# Minibinder design review: heat shock protein 15

The target was heat shock protein 15 from Gammaproteobacteria.

Target sequence: MTDSQCERLRLDQWLWAARFFKTRSISKASINGSKIKVNNKSCKPSKEVQVGDTILVKTKSFTKTIVVTKLSNQRRDANFASTLFKETDDSIENRLREAAIRKAASSTRNNPVKPNKKQRRQMDSFLSTQF

Starting binder sequence: DDDDDDDDDDDELADILDPYLDKKYKKMPKRNRGDDFIDELEKYFKKTKKPAKEYKKTGDKAALEAAVEAQ

Every structure, contact and binding outcome described here was predicted by computation, and none was measured.

1. The short version for D22E+I38M: likely no change in binding from the parent sequence, meaning the best design so far. In the binder's second helix, Asp22 had formed a salt bridge with target Lys28, whereas Glu22 only grazed target Ser25. In the third helix, Met38 kept the contacts of Ile38 with target Ala29 and Ser30, exchanging Lys35 for Phe21 and Ile26. Binder Phe37 also settled against target Ala29. The added nonpolar contact may have offset the lost salt bridge. Neither mutation was kept.

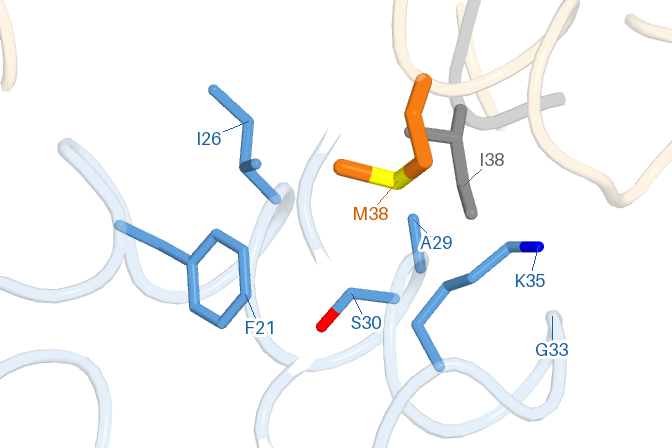
I38M near target Phe21, Ile26, Ala29, Ser30 and Lys35, with the old side chain gray, the new one orange and target residues blue. Only one of the repeated predictions is pictured each time, with dashes for its possible hydrogen bonds; the text counts only contacts that most of the models share.

2. My read on D8W: probably a loss in affinity. Asp8, in a binder loop, had only brushed target Arg19, and the mutant could not be placed reliably on the target. A bulky, neutral indole may suit that basic neighborhood less than a carboxylate does, but so faint a contact did not explain the result.

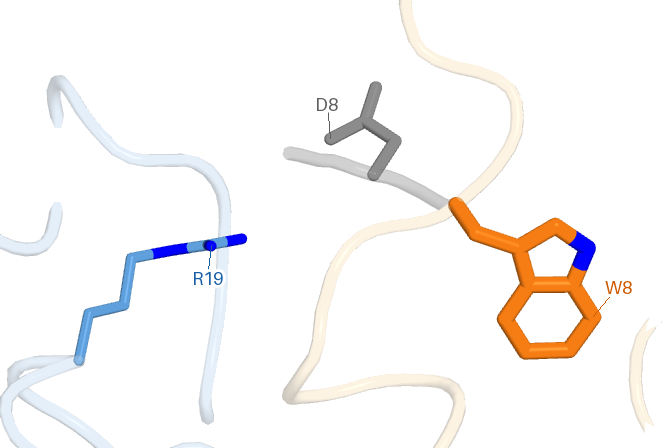
D8W near target Arg19, with the mutant laid onto the parent's pose.

3. Relative to the parent sequence, D11Q+L21S weakened the predicted association with the target. Binder Asp11, in the loop, had formed salt bridges with target Arg19 and Arg75, and Leu21, in the second helix, had rested against target Thr23. The mutant removed both a charge and a hydrophobic side chain, and its binding geometry was uncertain. Either change could have been responsible.

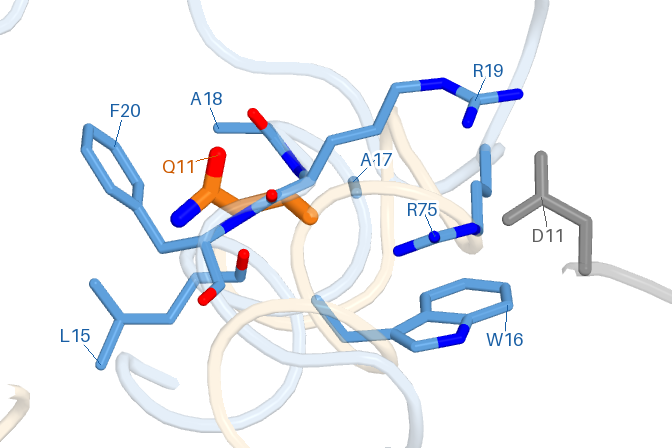
D11Q near target Trp16, Arg19 and Arg75, with the mutant laid onto the parent's pose.

4. In the D11E+Y25F+F45W mutant, modelled binding was weaker than in the parent sequence. Glu11 kept the charge that had paired with target Arg19 and Arg75, but on a longer arm. Phe25 lacked the hydroxyl of binder Tyr25, a second-helix residue that had lain against target Ala29 and hydrogen-bonded to Asn32. Trp45 enlarged a third-helix ring that had leaned on target Lys22. No dependable complex emerged, and the effects of these conservative-looking changes could not be separated.

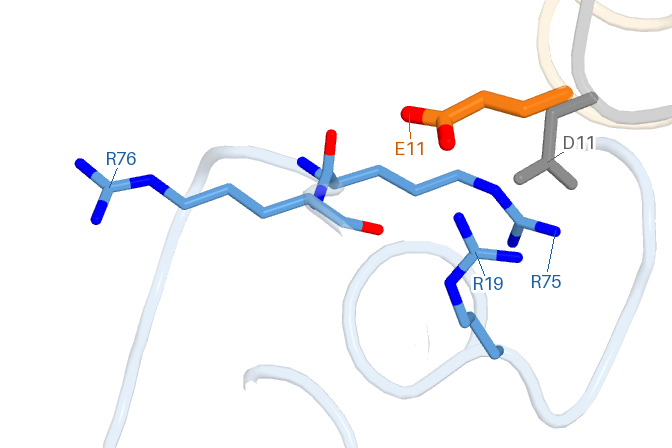
D11E near target Arg19, Arg75 and Arg76, with the mutant laid onto the parent's pose.

5. D6N+A14R appeared detrimental to predicted binding. Asp6, in the binder's first helix, had no lasting contact, while Ala14, in the second, lightly touched target Lys22 and Thr23. The mutant had no well-defined placement. Arginine may have been too large for that spot, and both mutations made the binder less negative opposite a basic surface, but neither was tested alone.

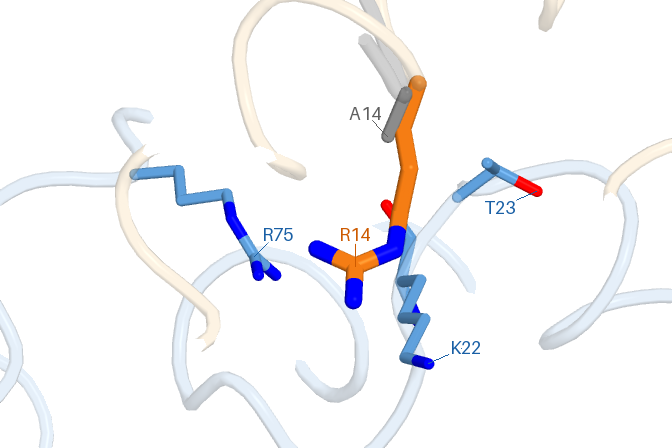
A14R near target Lys22, Thr23 and Arg75, with the mutant laid onto the parent's pose.

6. The short version for L21N+E42Q+F45E: likely worse binding. Polar side chains replaced binder Leu21 and Phe45, which had rested on Thr23 and Lys22 in a target loop. Gln42, in the binder's third helix, lacked the charge with which Glu42 had paired with target Lys60. The model found no convincing complex, plausibly because nonpolar contact and a salt bridge were given up together. The parent sequence remained the starting design.

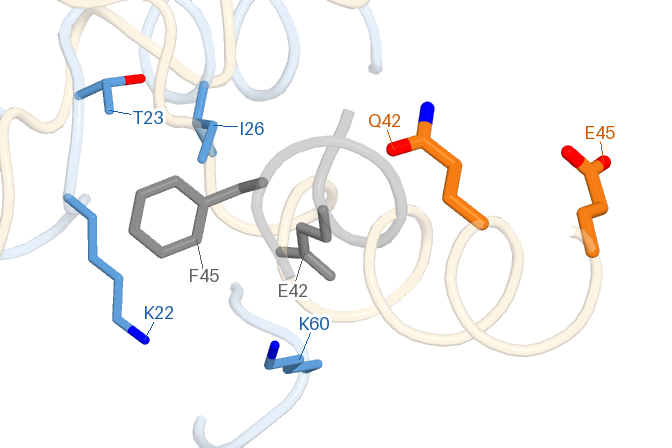
E42Q and F45E near target Lys22, Thr23, Ile26 and Lys60, with the mutant laid onto the parent's pose.

7. My read on D15P+D18E: probably a gain in affinity. Both positions lay in the binder's second helix. Asp18 had contacted target Thr23 and Ser25; the longer Glu18 let go of Thr23 but still hydrogen-bonded to the side chain and backbone of Ser25. Position 15 made no steady contact before or after, though proline may have restrained the local backbone. Binder Tyr25 gained contact with target Lys28, and binder Phe37 with target Ala29, suggesting a shift in seating. Neither mutation could take sole credit, and both entered the parent sequence.

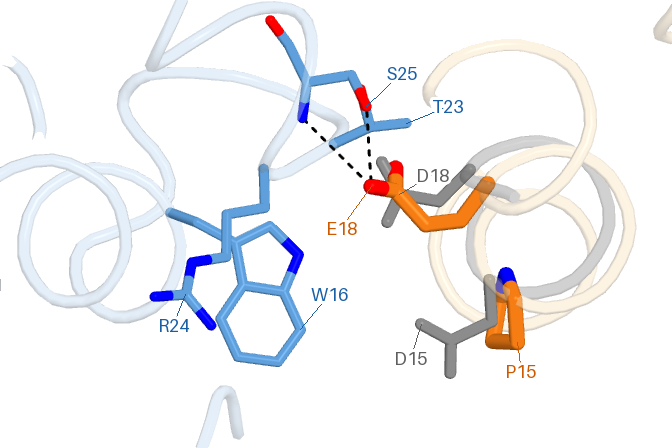
D18E and D15P near target Trp16, Thr23, Arg24 and Ser25.

8. Relative to the new parent sequence, E18Q+I38V greatly weakened the predicted association. Glutamine could still form hydrogen bonds, but lacked the charge that may have strengthened those between binder Glu18 and target Ser25. Valine shortened binder Ile38, which had spanned target Ala29, Ser30 and Lys35. The mutant's position on the target was unresolved, so neither explanation could be checked.

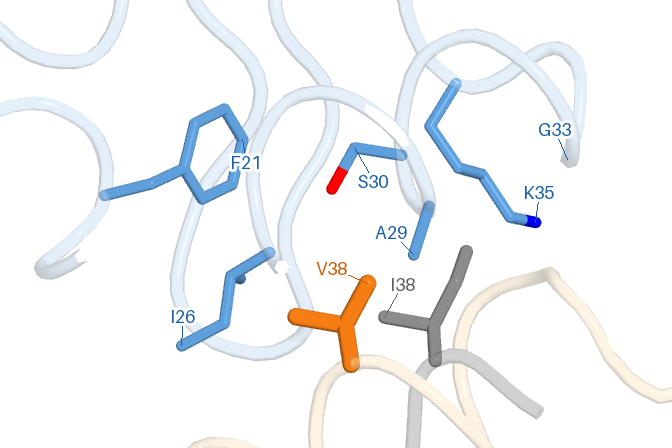
I38V near target Ile26, Ala29, Ser30 and Lys35.

9. In the E18Y+I38L+D39E mutant, computed binding was much weaker than in the parent sequence. A large aromatic ring replaced the binder carboxylate at target Ser25, leucine moved the branch point of the side chain facing target Ala29 and Ser30, and Glu39 lengthened a third-helix acid that had paired with target Lys60. No reliable arrangement was found. Like the previous mutant, this one altered both Glu18 and Ile38, leaving their separate importance open.

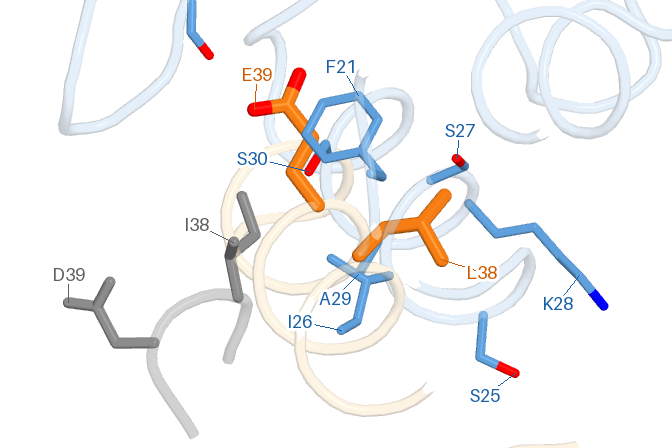
I38L and D39E near target Ile26, Ala29, Ser30 and Lys58, with the mutant laid onto the parent's pose.

10. F37A+K43R+E69A appeared beneficial to predicted binding. Ala37, in the binder's third helix, gave up the contact of Phe37 with target Ala29. Positions 43 and 69, in the third and fourth helices, made no steady contact before or after. Meanwhile, binder Glu18 came to lie against target Arg24 and Ser25. Removing the ring may have let the binder settle differently, but the mutated residues' own contacts did not explain the gain. All three mutations were carried forward.

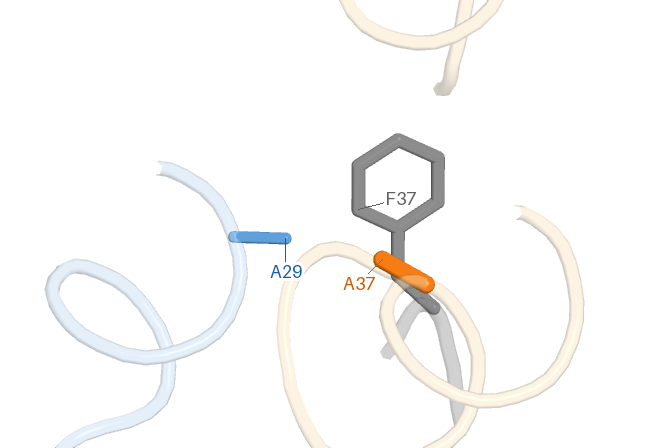
F37A near target Ala29.

11. The short version for D11P: likely better binding. Binder Asp11 gave up its salt bridges with target Arg19 and Arg75, and Pro11 lay against Arg75 instead. Binder Asp9 took over the pairing with both arginines, and Ala14 gained contact with target Trp16. In exchange, binder Asp10 lost its salt bridge and packing with target Lys22, and Glu18 lost its packing against target Ser25. Proline probably reshaped the acidic loop, adding nonpolar contact while another aspartate supplied the charge. This mutant became the parent sequence.

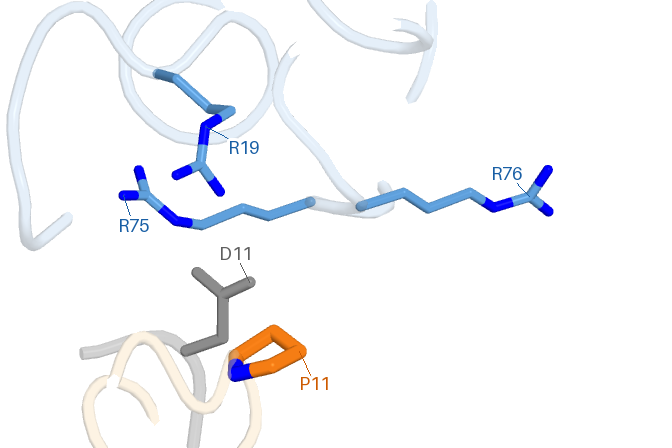
D11P near target Arg19, Arg75 and Arg76.

12. My read on L13V+R33K+I38V: probably a large loss in affinity. Binder position 13 had no steady target contact with either side chain, though valine is less favorable than leucine in a helix. Position 33, in the third helix, only skimmed the target around Gly33 in both forms. Val38 still met target Ala29 and Ser30 but no longer reached Lys35. New contacts from binder Pro11 to target Trp16 and from binder Glu18 to target Ser25 did not compensate. Met38 had also lacked the Lys35 contact, so reduced bulk at position 38 or a less stable second helix seemed likelier causes than that contact alone.

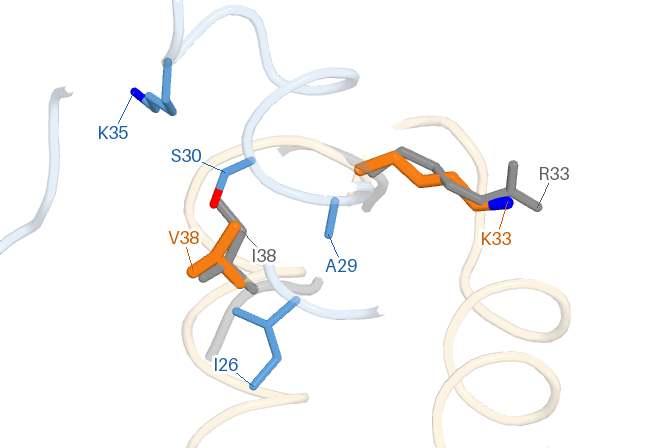
I38V and R33K, with target Ile26, Ala29, Ser30 and Lys35 drawn.

13. Relative to the parent sequence, A14N sharply weakened the predicted association. Like Ala14, binder Asn14 sat against target Trp16 and Thr23, and it added a hydrogen bond to the backbone of target Arg24. However, binder Glu18 lost its own hydrogen bond to that backbone, while gaining packing on target Ser25 and a salt bridge with Lys28. Binder Pro15 also came away from target Trp16. The larger, polar side chain seemed to displace its neighbors, at a cost the new polar contacts did not repay.

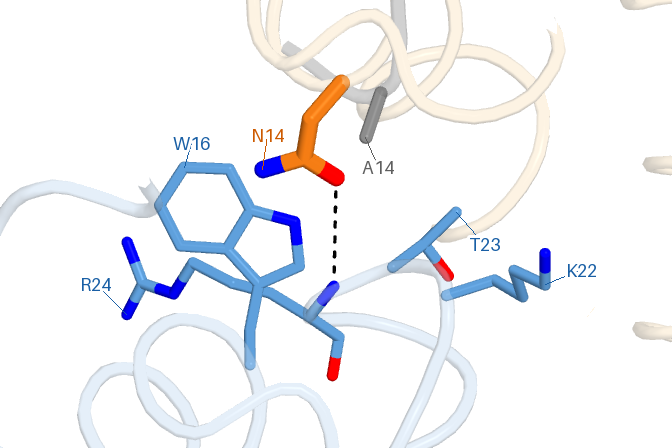
A14N near target Trp16, Lys22, Thr23 and Arg24.

14. In the D5E mutant, modelled binding was weaker than in the parent sequence. Asp5, in the binder's first helix, had only glanced off target Lys22, and Glu5 made no persistent contact. The charge was unchanged, and this small difference in contacts did not account for the loss.

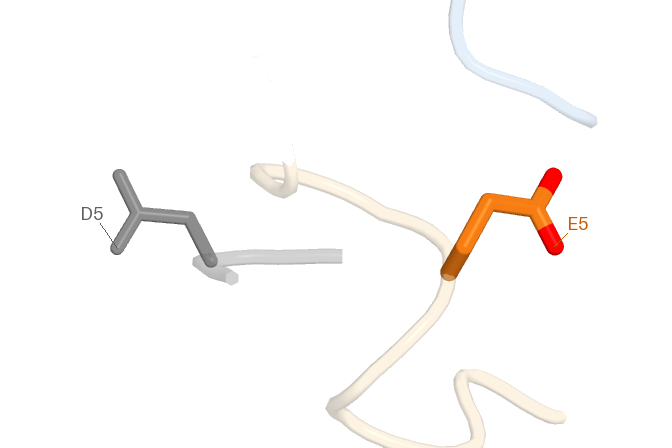
D5E, with the parent laid onto the mutant's pose and no target residue close enough to draw.

15. R33K appeared inconsequential for predicted binding. Binder Arg33 had grazed target Ala29 and Gly33, and Lys33 grazed only Gly33. Either basic side chain seemed acceptable at this edge of the interface, which pointed to L13V, I38V or their combination as the cause of the loss in mutant 12. The parent sequence kept arginine.

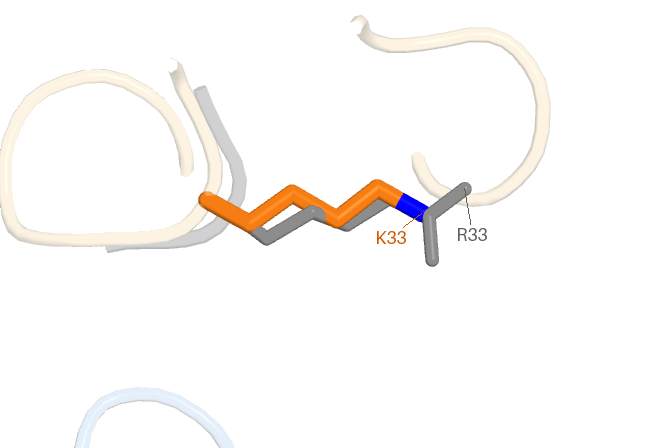
R33K, with no target residue close enough to draw.

16. The short version for L21V: likely much worse binding. Binder Leu21 had covered target Thr23 and Ser25, whereas Val21 reached only Ser25. One helical turn away, binder Glu18 also lost its packing against target Arg24. Valine preserved hydrophobicity, so the loss suggested that leucine's length and shape mattered too. That agreed with the earlier mutants carrying the shorter or more polar serine and asparagine here.

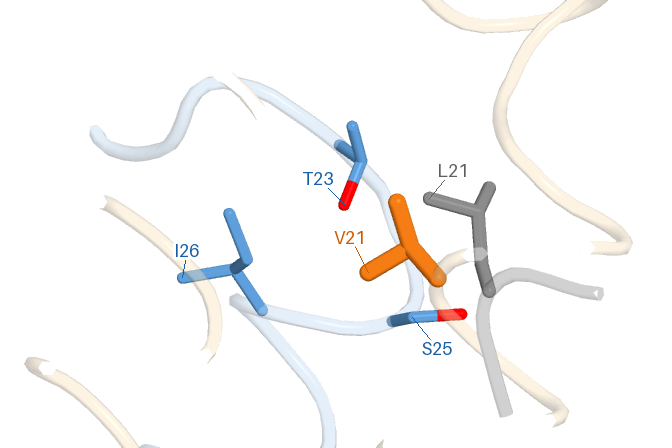
L21V near target Thr23, Ser25 and Ile26.

17. My read on D6Q+A14Y+L21T: probably a steep loss in affinity. Binder Asp6 had no regular partner on the target. Tyr14 put a large ring where alanine had fitted against target Trp16 and Thr23, and Thr21 put a short, polar side chain where leucine had covered target Thr23 and Ser25. The mutant could not be docked with any certainty. The single mutations at positions 14 and 21 suggested that either site could have caused the drop.

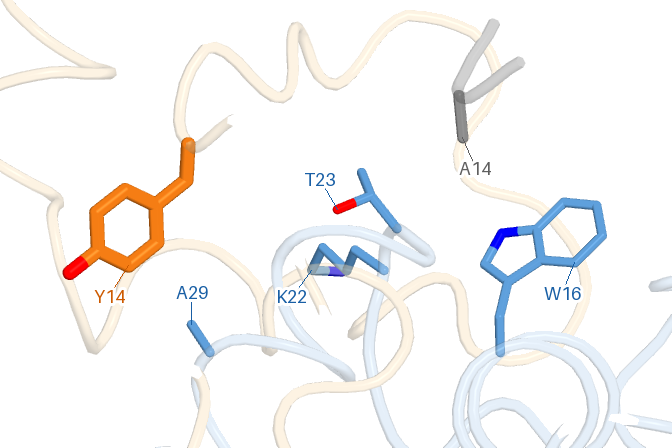
A14Y near target Trp16, Lys22, Thr23 and Ala29, with the mutant laid onto the parent's pose.

18. Relative to the parent sequence, L21V+I38V greatly weakened the predicted association. Binder Val21 again fell short of target Thr23, and Val38 of target Lys35. The disturbance spread, as binder Pro11, Pro15 and Glu18 lost their packing against target Arg75, Trp16 and Arg24, respectively. Because L21V had been very costly alone, this mutant did not establish a separate cost for I38V.

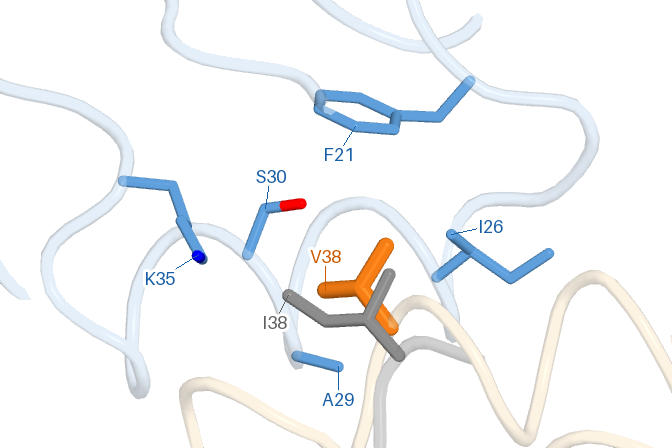
I38V near target Phe21, Ile26, Ala29, Ser30 and Lys35.

19. In the L41T mutant, computed binding was far weaker than in the parent sequence. Leu41, in the binder's third helix, had pressed against Ile26 in a target helix, pairing one hydrophobic side chain with another. With threonine, no trustworthy complex was predicted. Its shorter, polar side chain probably covered Ile26 poorly, and may also have destabilized the binder's helix.

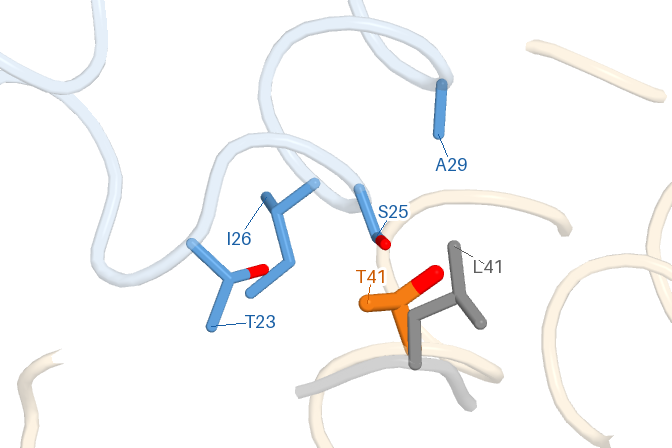
L41T near target Thr23, Ser25, Ile26 and Ala29.

The best design overall was mutant 11, which carried D11P+D15P+D18E+F37A+K43R+E69A. Its predicted binding was far better than that of the starting design, and its interface was modelled with confidence.

Final binder sequence: DDDDDDDDDDPELAPILEPYLDKKYKKMPKRNRGDDAIDELERYFKKTKKPAKEYKKTGDKAALEAAVAAQ

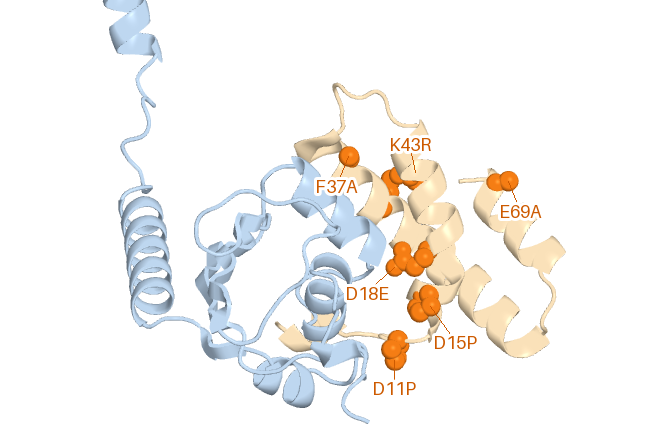
The whole final complex, with the target pale blue, the binder pale orange and the side chains that differ from the start shown as orange spheres.

The predictions favored a close-fitting, largely nonpolar center with acidic residues around it. At the center, the clearest preferences were for leucine at binder position 21, over target Thr23 and Ser25, leucine at 41, against target Ile26, and a small alanine at 14, beside target Trp16. Position 38 seemed to need a sizable hydrophobic residue over target Ala29 and Ser30, with isoleucine retained and methionine apparently tolerated, although it was never varied alone. Binder Pro15 on target Trp16, Tyr25 at target Ala29 and Asn32, and Phe45 on target Lys22 and Thr23 extended this surface.

For the polar contacts, the predictions favored glutamate at binder position 18, hydrogen-bonded to target Arg24 and Ser25, and proline at 11, with Asp9 pairing with target Arg19 and Arg75. Binder Asp35 paired with target Lys35, and binder Asp39 and Glu42 with target Lys60, though none of these acids was tested singly. The predictions argued against shortening the leucines or making them polar, enlarging Ala14, and assuming that the acidic N-terminal stretch could be changed freely. An added hydrogen bond or salt bridge was no guarantee of better predicted binding when neighboring contacts were lost with it.